# Mutating a helical minibinder against a Jannaschia DUF3572 protein

An arginine stands out on one helix of the DUF3572 domain-containing protein from Jannaschia. It offers a binder a positive charge to pair with, an aliphatic stem to pack against and a backbone that can form hydrogen bonds. The starting design, an 84-residue helical minibinder, engages all of these features.

Target sequence: MKQDDAEVIALNALAWIAGADLLDTFQSSTGVDRDTIRQAAQDPELLGAVLDFVMMDDDWVQGVCRAQSLRHETFLAARAALPGGQSPHWT

Starting binder sequence: MLENLSEDDLEFLADIFAQAPDKLIKILESYADLFASGGEDASEKMEIFAKIAERASKRKGKTKKPIIRLKKKIKALKKKKKKK

Backbone model:
Amino acid sequence: MKQDDAEVIALNALAWIAGADLLDTFQSSTGVDRDTIRQAAQDPELLGAVLDFVMMDDDWVQGVCRAQSLRHETFLAARAALPGGQSPHWT
Amino acid sequence: MLENLSEDDLEFLADIFAQAPDKLIKILESYADLFASGGEDASEKMEIFAKIAERASKRKGKTKKPIIRLKKKIKALKKKKKKK
Repeated sequence: MKQDDAEVIALNALAWIAGADLLDTFQSSTGVDRDTIRQAAQDPELLGAVLDFVMMDDDWVQGVCRAQSLRHETFLAARAALPGGQSPHWT
Repeated sequence: MLENLSEDDLEFLADIFAQAPDKLIKILESYADLFASGGEDASEKMEIFAKIAERASKRKGKTKKPIIRLKKKIKALKKKKKKK
């Protein structure tokens, strides 16, 4: 999967997060405020973090995949195509 | 739940997508393809992203051309629906 295609999926997922009333939860989870999201929304690292957030909850993954008509495998491929996708950043 | 988008959410997303009009176009194209294939929610999502695109087109002159092209594509899709 091309990185450009993965970025489209992640931006679409960010819109899904807003529509699900999860923007505040995303900010708390990542420590990123709304102004930083506005400035960095084209940054592939932020877009990777959007997908990492969605992956915290299976229901959120299902919601995003259903909205975009994605297979789970395609969603995972999008995460892998963005920075940090091959090396999870767990403490 | 796209129907829960507030005016603040729409302005926020418009600020974001004004910086990435090519990606917004690709999202709308994918929902148009899903609609043609019988997708469940494609029409609703096309409408939501059309609202985002309309607001985004008012943000910057440099991104105006891609957004204008997107608006024409949305009008063409709606015209096809009205004809039916």

Every structure and outcome described here comes from computation, with no experimental measurement of binding.

The arginine is target R38. The binder's first helix lies against it and reaches target A15, A18, L23 and I37. The second helix runs past target D4, E7, V8, L11 and N12 toward S69, and the third meets target A15 and A67. Each candidate is made from the best design so far, initially the starting design, and compared with it.

## D15E/I16Y

In the binder's first helix, D15 forms a salt bridge with target R38, and I16 packs against target R38 and A41. Enlarging both is predicted to be damaging.

E15 pairs with target R34 and R38, while Y16 reaches target L11, L14, I37, L46 and L47 and hydrogen-bonds to the A41 backbone. However, binder F12 and Q19 lose contacts with target R38. The bulky ring may gain its reach by unsettling the helix.

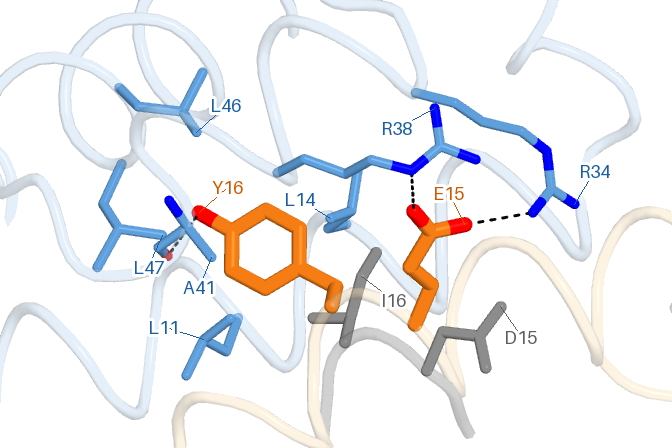
I16Y and D15E near target L11, R34, R38 and A41, with old side chains in gray, new ones in orange and target residues in blue. Here and below, any dashes link polar atoms that lie close in one sampled model; some don't hold up in repeat predictions, and the text doesn't count them.

## F12L/L34Q

Binder F12, in the first helix, rests on target L23, R34, I37 and R38, and binder L34, in the second, on target S69. These mutations are predicted to be tolerated, without a gain that would carry them forward.

L12 retains the packing against the target arginines, and Q34 hydrogen-bonds to target S69. An aromatic ring therefore seems dispensable at position 12.

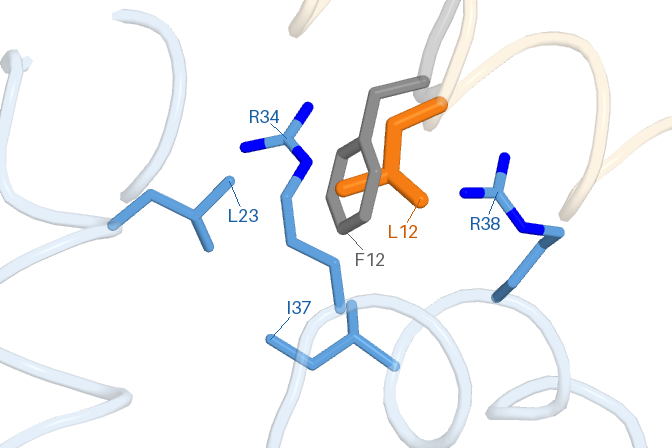
F12L beside target L23, R34, I37 and R38.

## F12Y/D15Y/I16Q

Binder F12, D15 and I16 all pack against target R38, with D15 also pairing with its charge. The prediction for replacing them together is a damaging one.

Y12 and Q16 hydrogen-bond to the target backbone around I37, but Y15 can only pack against target R38. Backbone bonds, which must displace water, may be poor compensation for a salt bridge and a hydrophobic side chain.

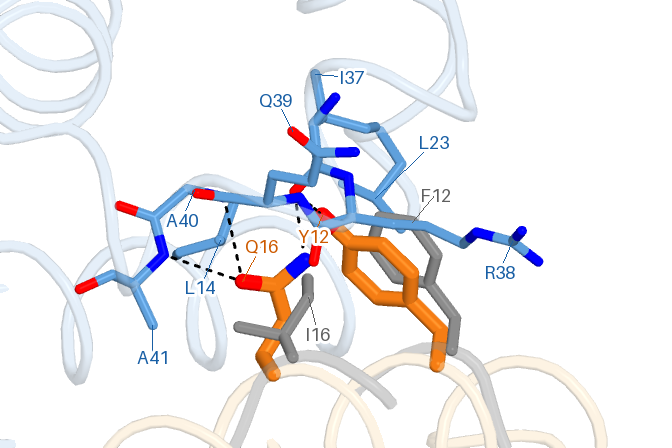
I16Q and F12Y near target L23, I37, R38 and A41.

## F12L/K45Y/G61P

Binder F12 covers the target patch from L23 to R38, K45 in the third helix leans on target A67, and G61 in the fourth has no stable target contact. This combination is predicted to be advantageous and becomes the best design so far.

Y45 adds aromatic packing against target W16 while retaining A67. L12 lies on target R34, I37 and R38, and P61 stays outside the interface. Since F12L brought no gain alongside L34Q, the tyrosine is a plausible source of the improvement, although an indirect effect of the proline cannot be excluded.

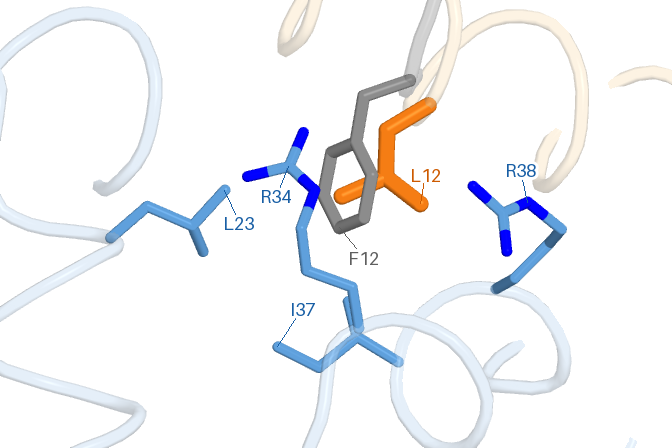
F12L against target L23, R34, I37 and R38.

## D9M/I27L/L34N

Binder D9, in the first helix, now forms a salt bridge with target R34. In the second, I27 packs against target V8 and N12, and L34 against target S69. Mutating all three is predicted to be damaging.

M9 trades the charge pair for packing against target A18 and L23, L27 loses target V8, and N34 hydrogen-bonds to target S69. Binder D8 also loses a backbone hydrogen bond with target R34. A looser hold on that arginine or on the valine could account for the result.

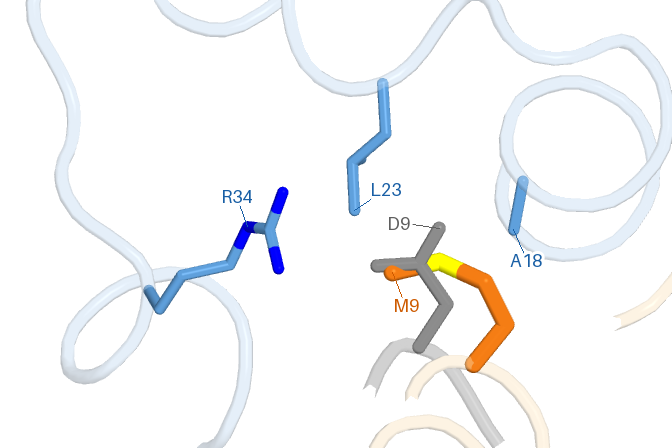
D9M near target A18, L23 and R34.

## L12Q/L34T

Two binder leucines become polar: L12, which covers target R34, I37 and R38, and L34, which touches target S69. The change is predicted to be damaging.

Q12 hydrogen-bonds to target R34 but gives up the packing, and T34 only grazes target S69. Binder D8, D9 and Q19 also lose polar contacts with the arginine-bearing helix, suggesting that a hydrophobic residue at position 12 helps seat its neighbours.

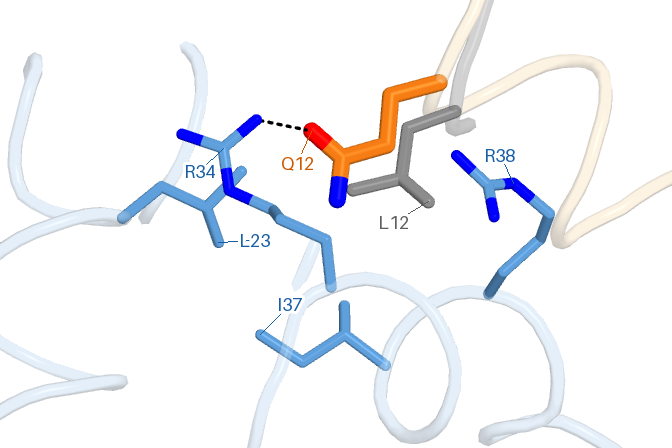
L12Q beside target L23, R34, I37 and R38.

## M1G/D8E/D41G

Binder M1, at the terminus, skims target G19, and D41, in the third helix, skims target R66. D8, in the first helix, has the backbone hydrogen bond with target R34. The set is predicted to be tolerated, and the best design so far stands.

G1 remains marginal and G41 has no stable contact. E8 preserves the hydrogen bond, as expected when an interaction uses the main chain.

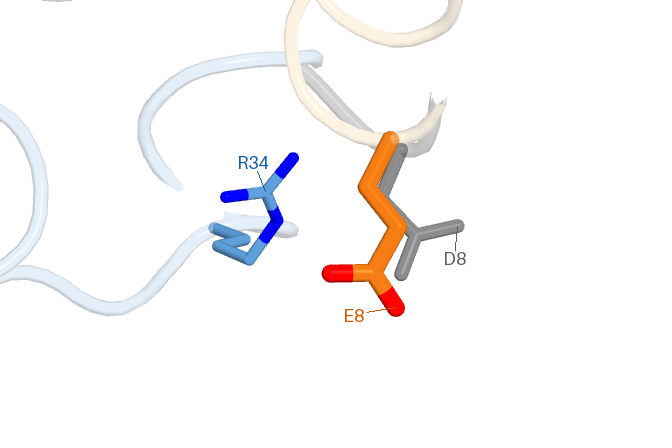
D8E next to target R34.

## M1G/A32I

M1G returns, removing the side chain that brushes target G19, now with a mutation of binder A32, a second-helix residue without stable target contact. The pair is predicted to be advantageous and joins F12L/K45Y/G61P in the best design so far.

Neither new residue touches the target consistently, so the contacts do not explain the gain. Isoleucine might improve the binder's internal packing, but its effect is not isolated.

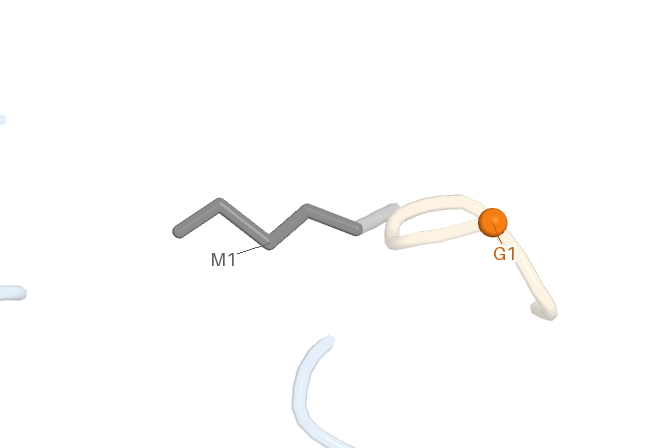
M1G, with the old binder laid onto the new pose and no target residue near enough to be drawn.

## Q19N/Y31H/L34Q

Binder Q19, in the first helix, hydrogen-bonds to the backbone of target R38 and, through its own backbone, to target Q42. In the second helix, Y31 hydrogen-bonds to target N12 and packs against N12 and A67, while L34 meets target S69. Together, the mutations are predicted to be damaging.

N19 keeps only the link to target Q42, and H31 only the hydrogen bond to target N12. Q34 bonds to and packs against target S69. As L34Q was tolerated in an earlier pairing, the losses at positions 19 and 31 are likelier causes.

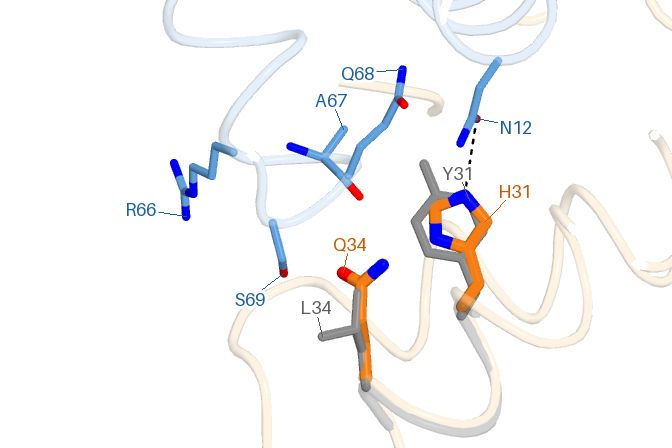
L34Q and Y31H near target N12, A67, Q68 and S69.

## D8E/Q19N/Y31H

The same mutations of binder Q19 and Y31, which hydrogen-bond to target R38 and N12 respectively, now accompany lengthening of D8 beside target R34. A damaging effect is again predicted.

E8 keeps its backbone bond, and H31 retains the bond to target N12 without the packing. N19 once more misses the target R38 backbone, presumably because asparagine is one methylene shorter than glutamine.

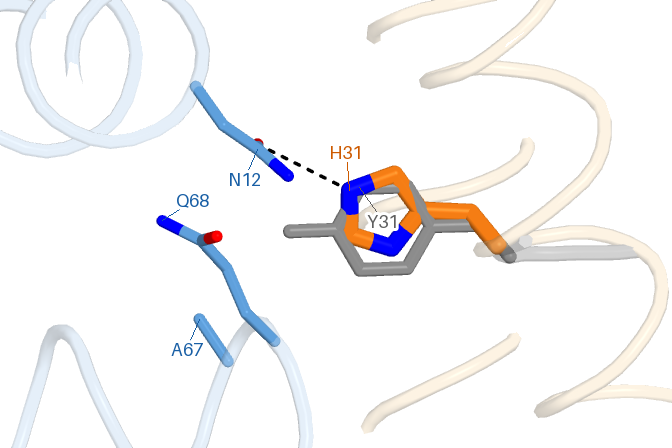
Y31H beside target N12, A67 and Q68.

## L2I/D22E/Y31H

Binder L2, in the terminal loop, grazes target G19, D22 in the second helix has no stable contact, and Y31 spans target N12 and A67. This candidate is predicted to be tolerated, but does not displace the best design so far.

I2 packs against target G19, E22 stays clear of the target, and H31 still hydrogen-bonds to target N12. Histidine can apparently serve here, which points toward Q19N as the main liability in the two preceding candidates.

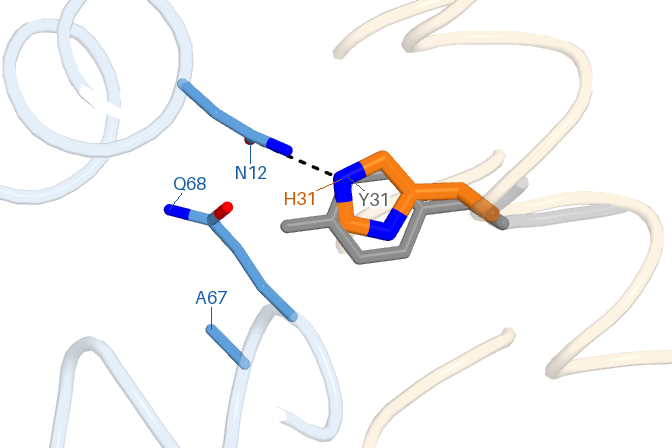
Y31H with target N12, A67 and Q68.

## D8E/D41G

Binder D8 has its backbone bond with target R34, and in the current model D41 forms a salt bridge with target R66. The prediction is that both mutations together are tolerated, and neither is kept.

E8 retains the bond, whereas G41 loses the charge pair. That bridge seems to contribute little, perhaps because it is peripheral and competes with water.

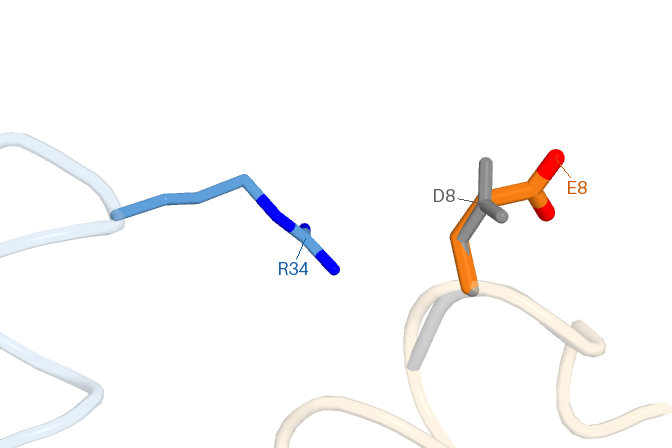
D8E alongside target R34.

## K26Q/Y31R

Both sites lie in the binder's second helix, where K26 has only glancing contact with target V8 and Y31 engages target N12 and A67. Their replacement is predicted to be severely damaging.

Q26 remains marginal. R31 hydrogen-bonds to the backbone of target A67 but loses the packing and the bond to target N12. Histidine preserved that bond, so its absence is a likely contributor.

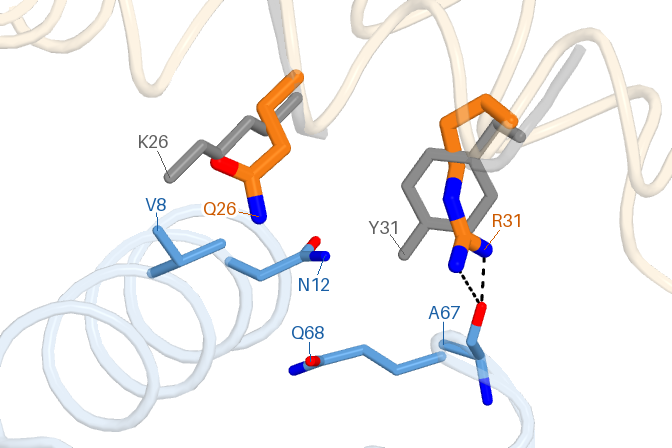
Y31R and K26Q near target V8, N12, A67 and Q68.

## I16G/Y31N/L34Q

Binder I16 now packs against target I37 and R38, Y31 holds target N12 and A67, and L34 rests on target S69. Severe damage is predicted for this combination.

G16 and N31 scarcely reach their former partners, and binder Q19 loses its bond to target R38, although Q34 engages target Q68 and S69. Both helices probably lose an anchor, and glycine may also destabilize the first.

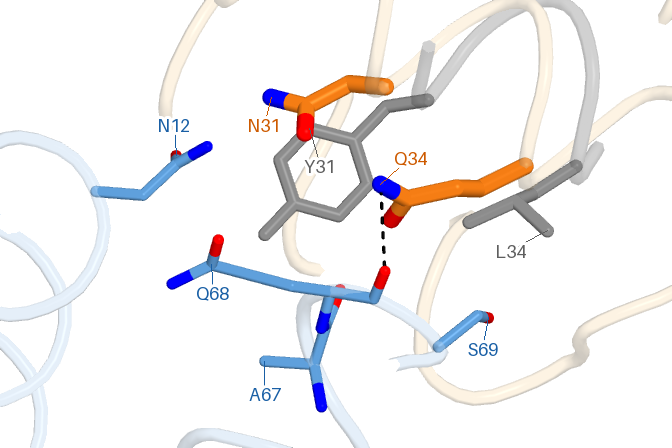
L34Q and Y31N near target N12, A67, Q68 and S69.

## L2F/K23R/L34N

Binder K23, in the second helix, pairs with target E7 and packs against E7, V8 and L11. Binder L2 brushes target G19, and L34 touches target S69. The three mutations are predicted to be damaging.

F2 reaches target A15, W16 and G19, R23 adds bonds to target D4 and Q42, and N34 bonds to target S69. Meanwhile, binder I16 shifts from target I37 and R38 to A41 and Q42. The added contacts may come at the cost of how the first helix sits.

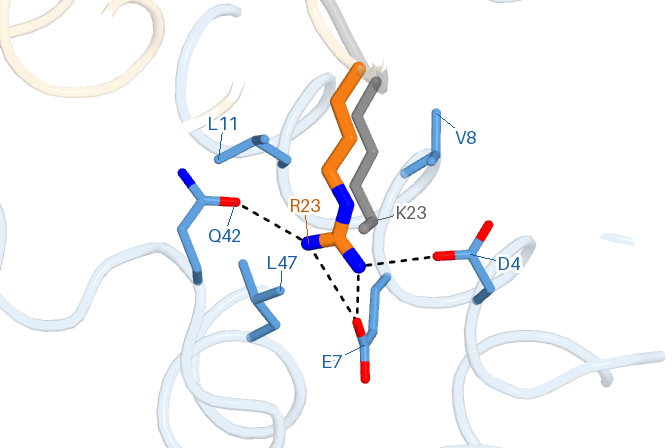
K23R near target D4, E7, V8, L11 and Q42.

## L12E/Y45F

Binder L12 packs against target R34 and R38, and Y45 against target W16 and A67. Introducing a charge at the former and removing the hydroxyl from the latter is predicted to be damaging.

F45 retains the tyrosine's packing. E12 forms a salt bridge with target R34 but leaves R38, and binder D8 and D9 lose their bonds to target R34. As with glutamine, a polar residue at position 12 appears to disrupt more than it supplies.

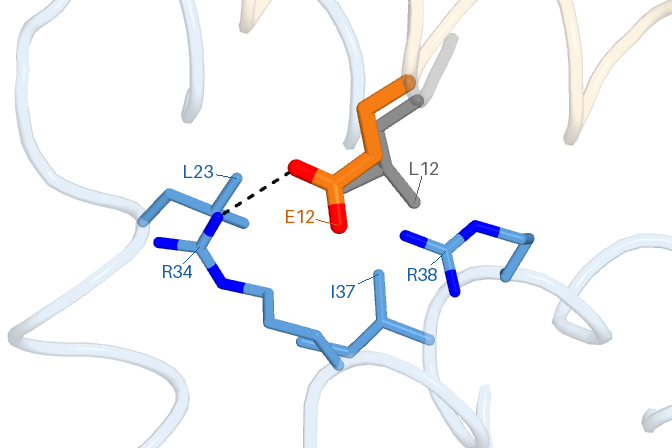
L12E beside target L23, R34, I37 and R38.

## The resulting design and the target's preferences

The best design overall carries M1G/F12L/A32I/K45Y/G61P. It is predicted to be far better than the starting design, with a confidently modelled interface.

Final binder sequence: GLENLSEDDLELLADIFAQAPDKLIKILESYIDLFASGGEDASEYMEIFAKIAERASKRKPKTKKPIIRLKKKIKALKKKKKKK

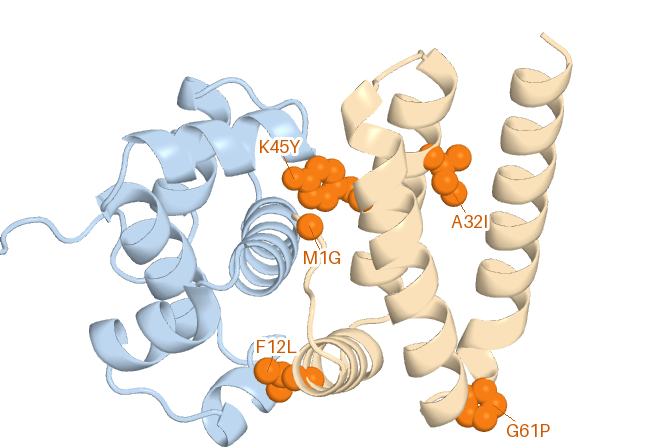
The final complex, with the target in pale blue, the binder in pale orange and side chains that differ from the start as orange spheres.

Because mutations were always combined, preferences at individual positions remain inferences. Around target R34, I37 and R38, the predictions favor hydrophobic residues at binder positions 12 and 16, specifically leucine and isoleucine, flanked by aspartates at 9 and 15. Glutamine at 19 supplies the reach to the target R38 backbone.

Along the second helix, they favor lysine at 23 against target E7, isoleucine at 27 against target V8, and a ring at 31 that hydrogen-bonds to target N12, either tyrosine or histidine. An aromatic residue at 45 suits target W16 and A67. Positions 8 and 41 appear permissive, and 34 can accept glutamine.

The predictions disfavor polar residues at 12, a shorter amide at 19, loss of the ring at 31, and tyrosine, glutamine or glycine at 16. New contacts appear to be worth little when they disturb the packing and polar bonds around the target's R34 and R38.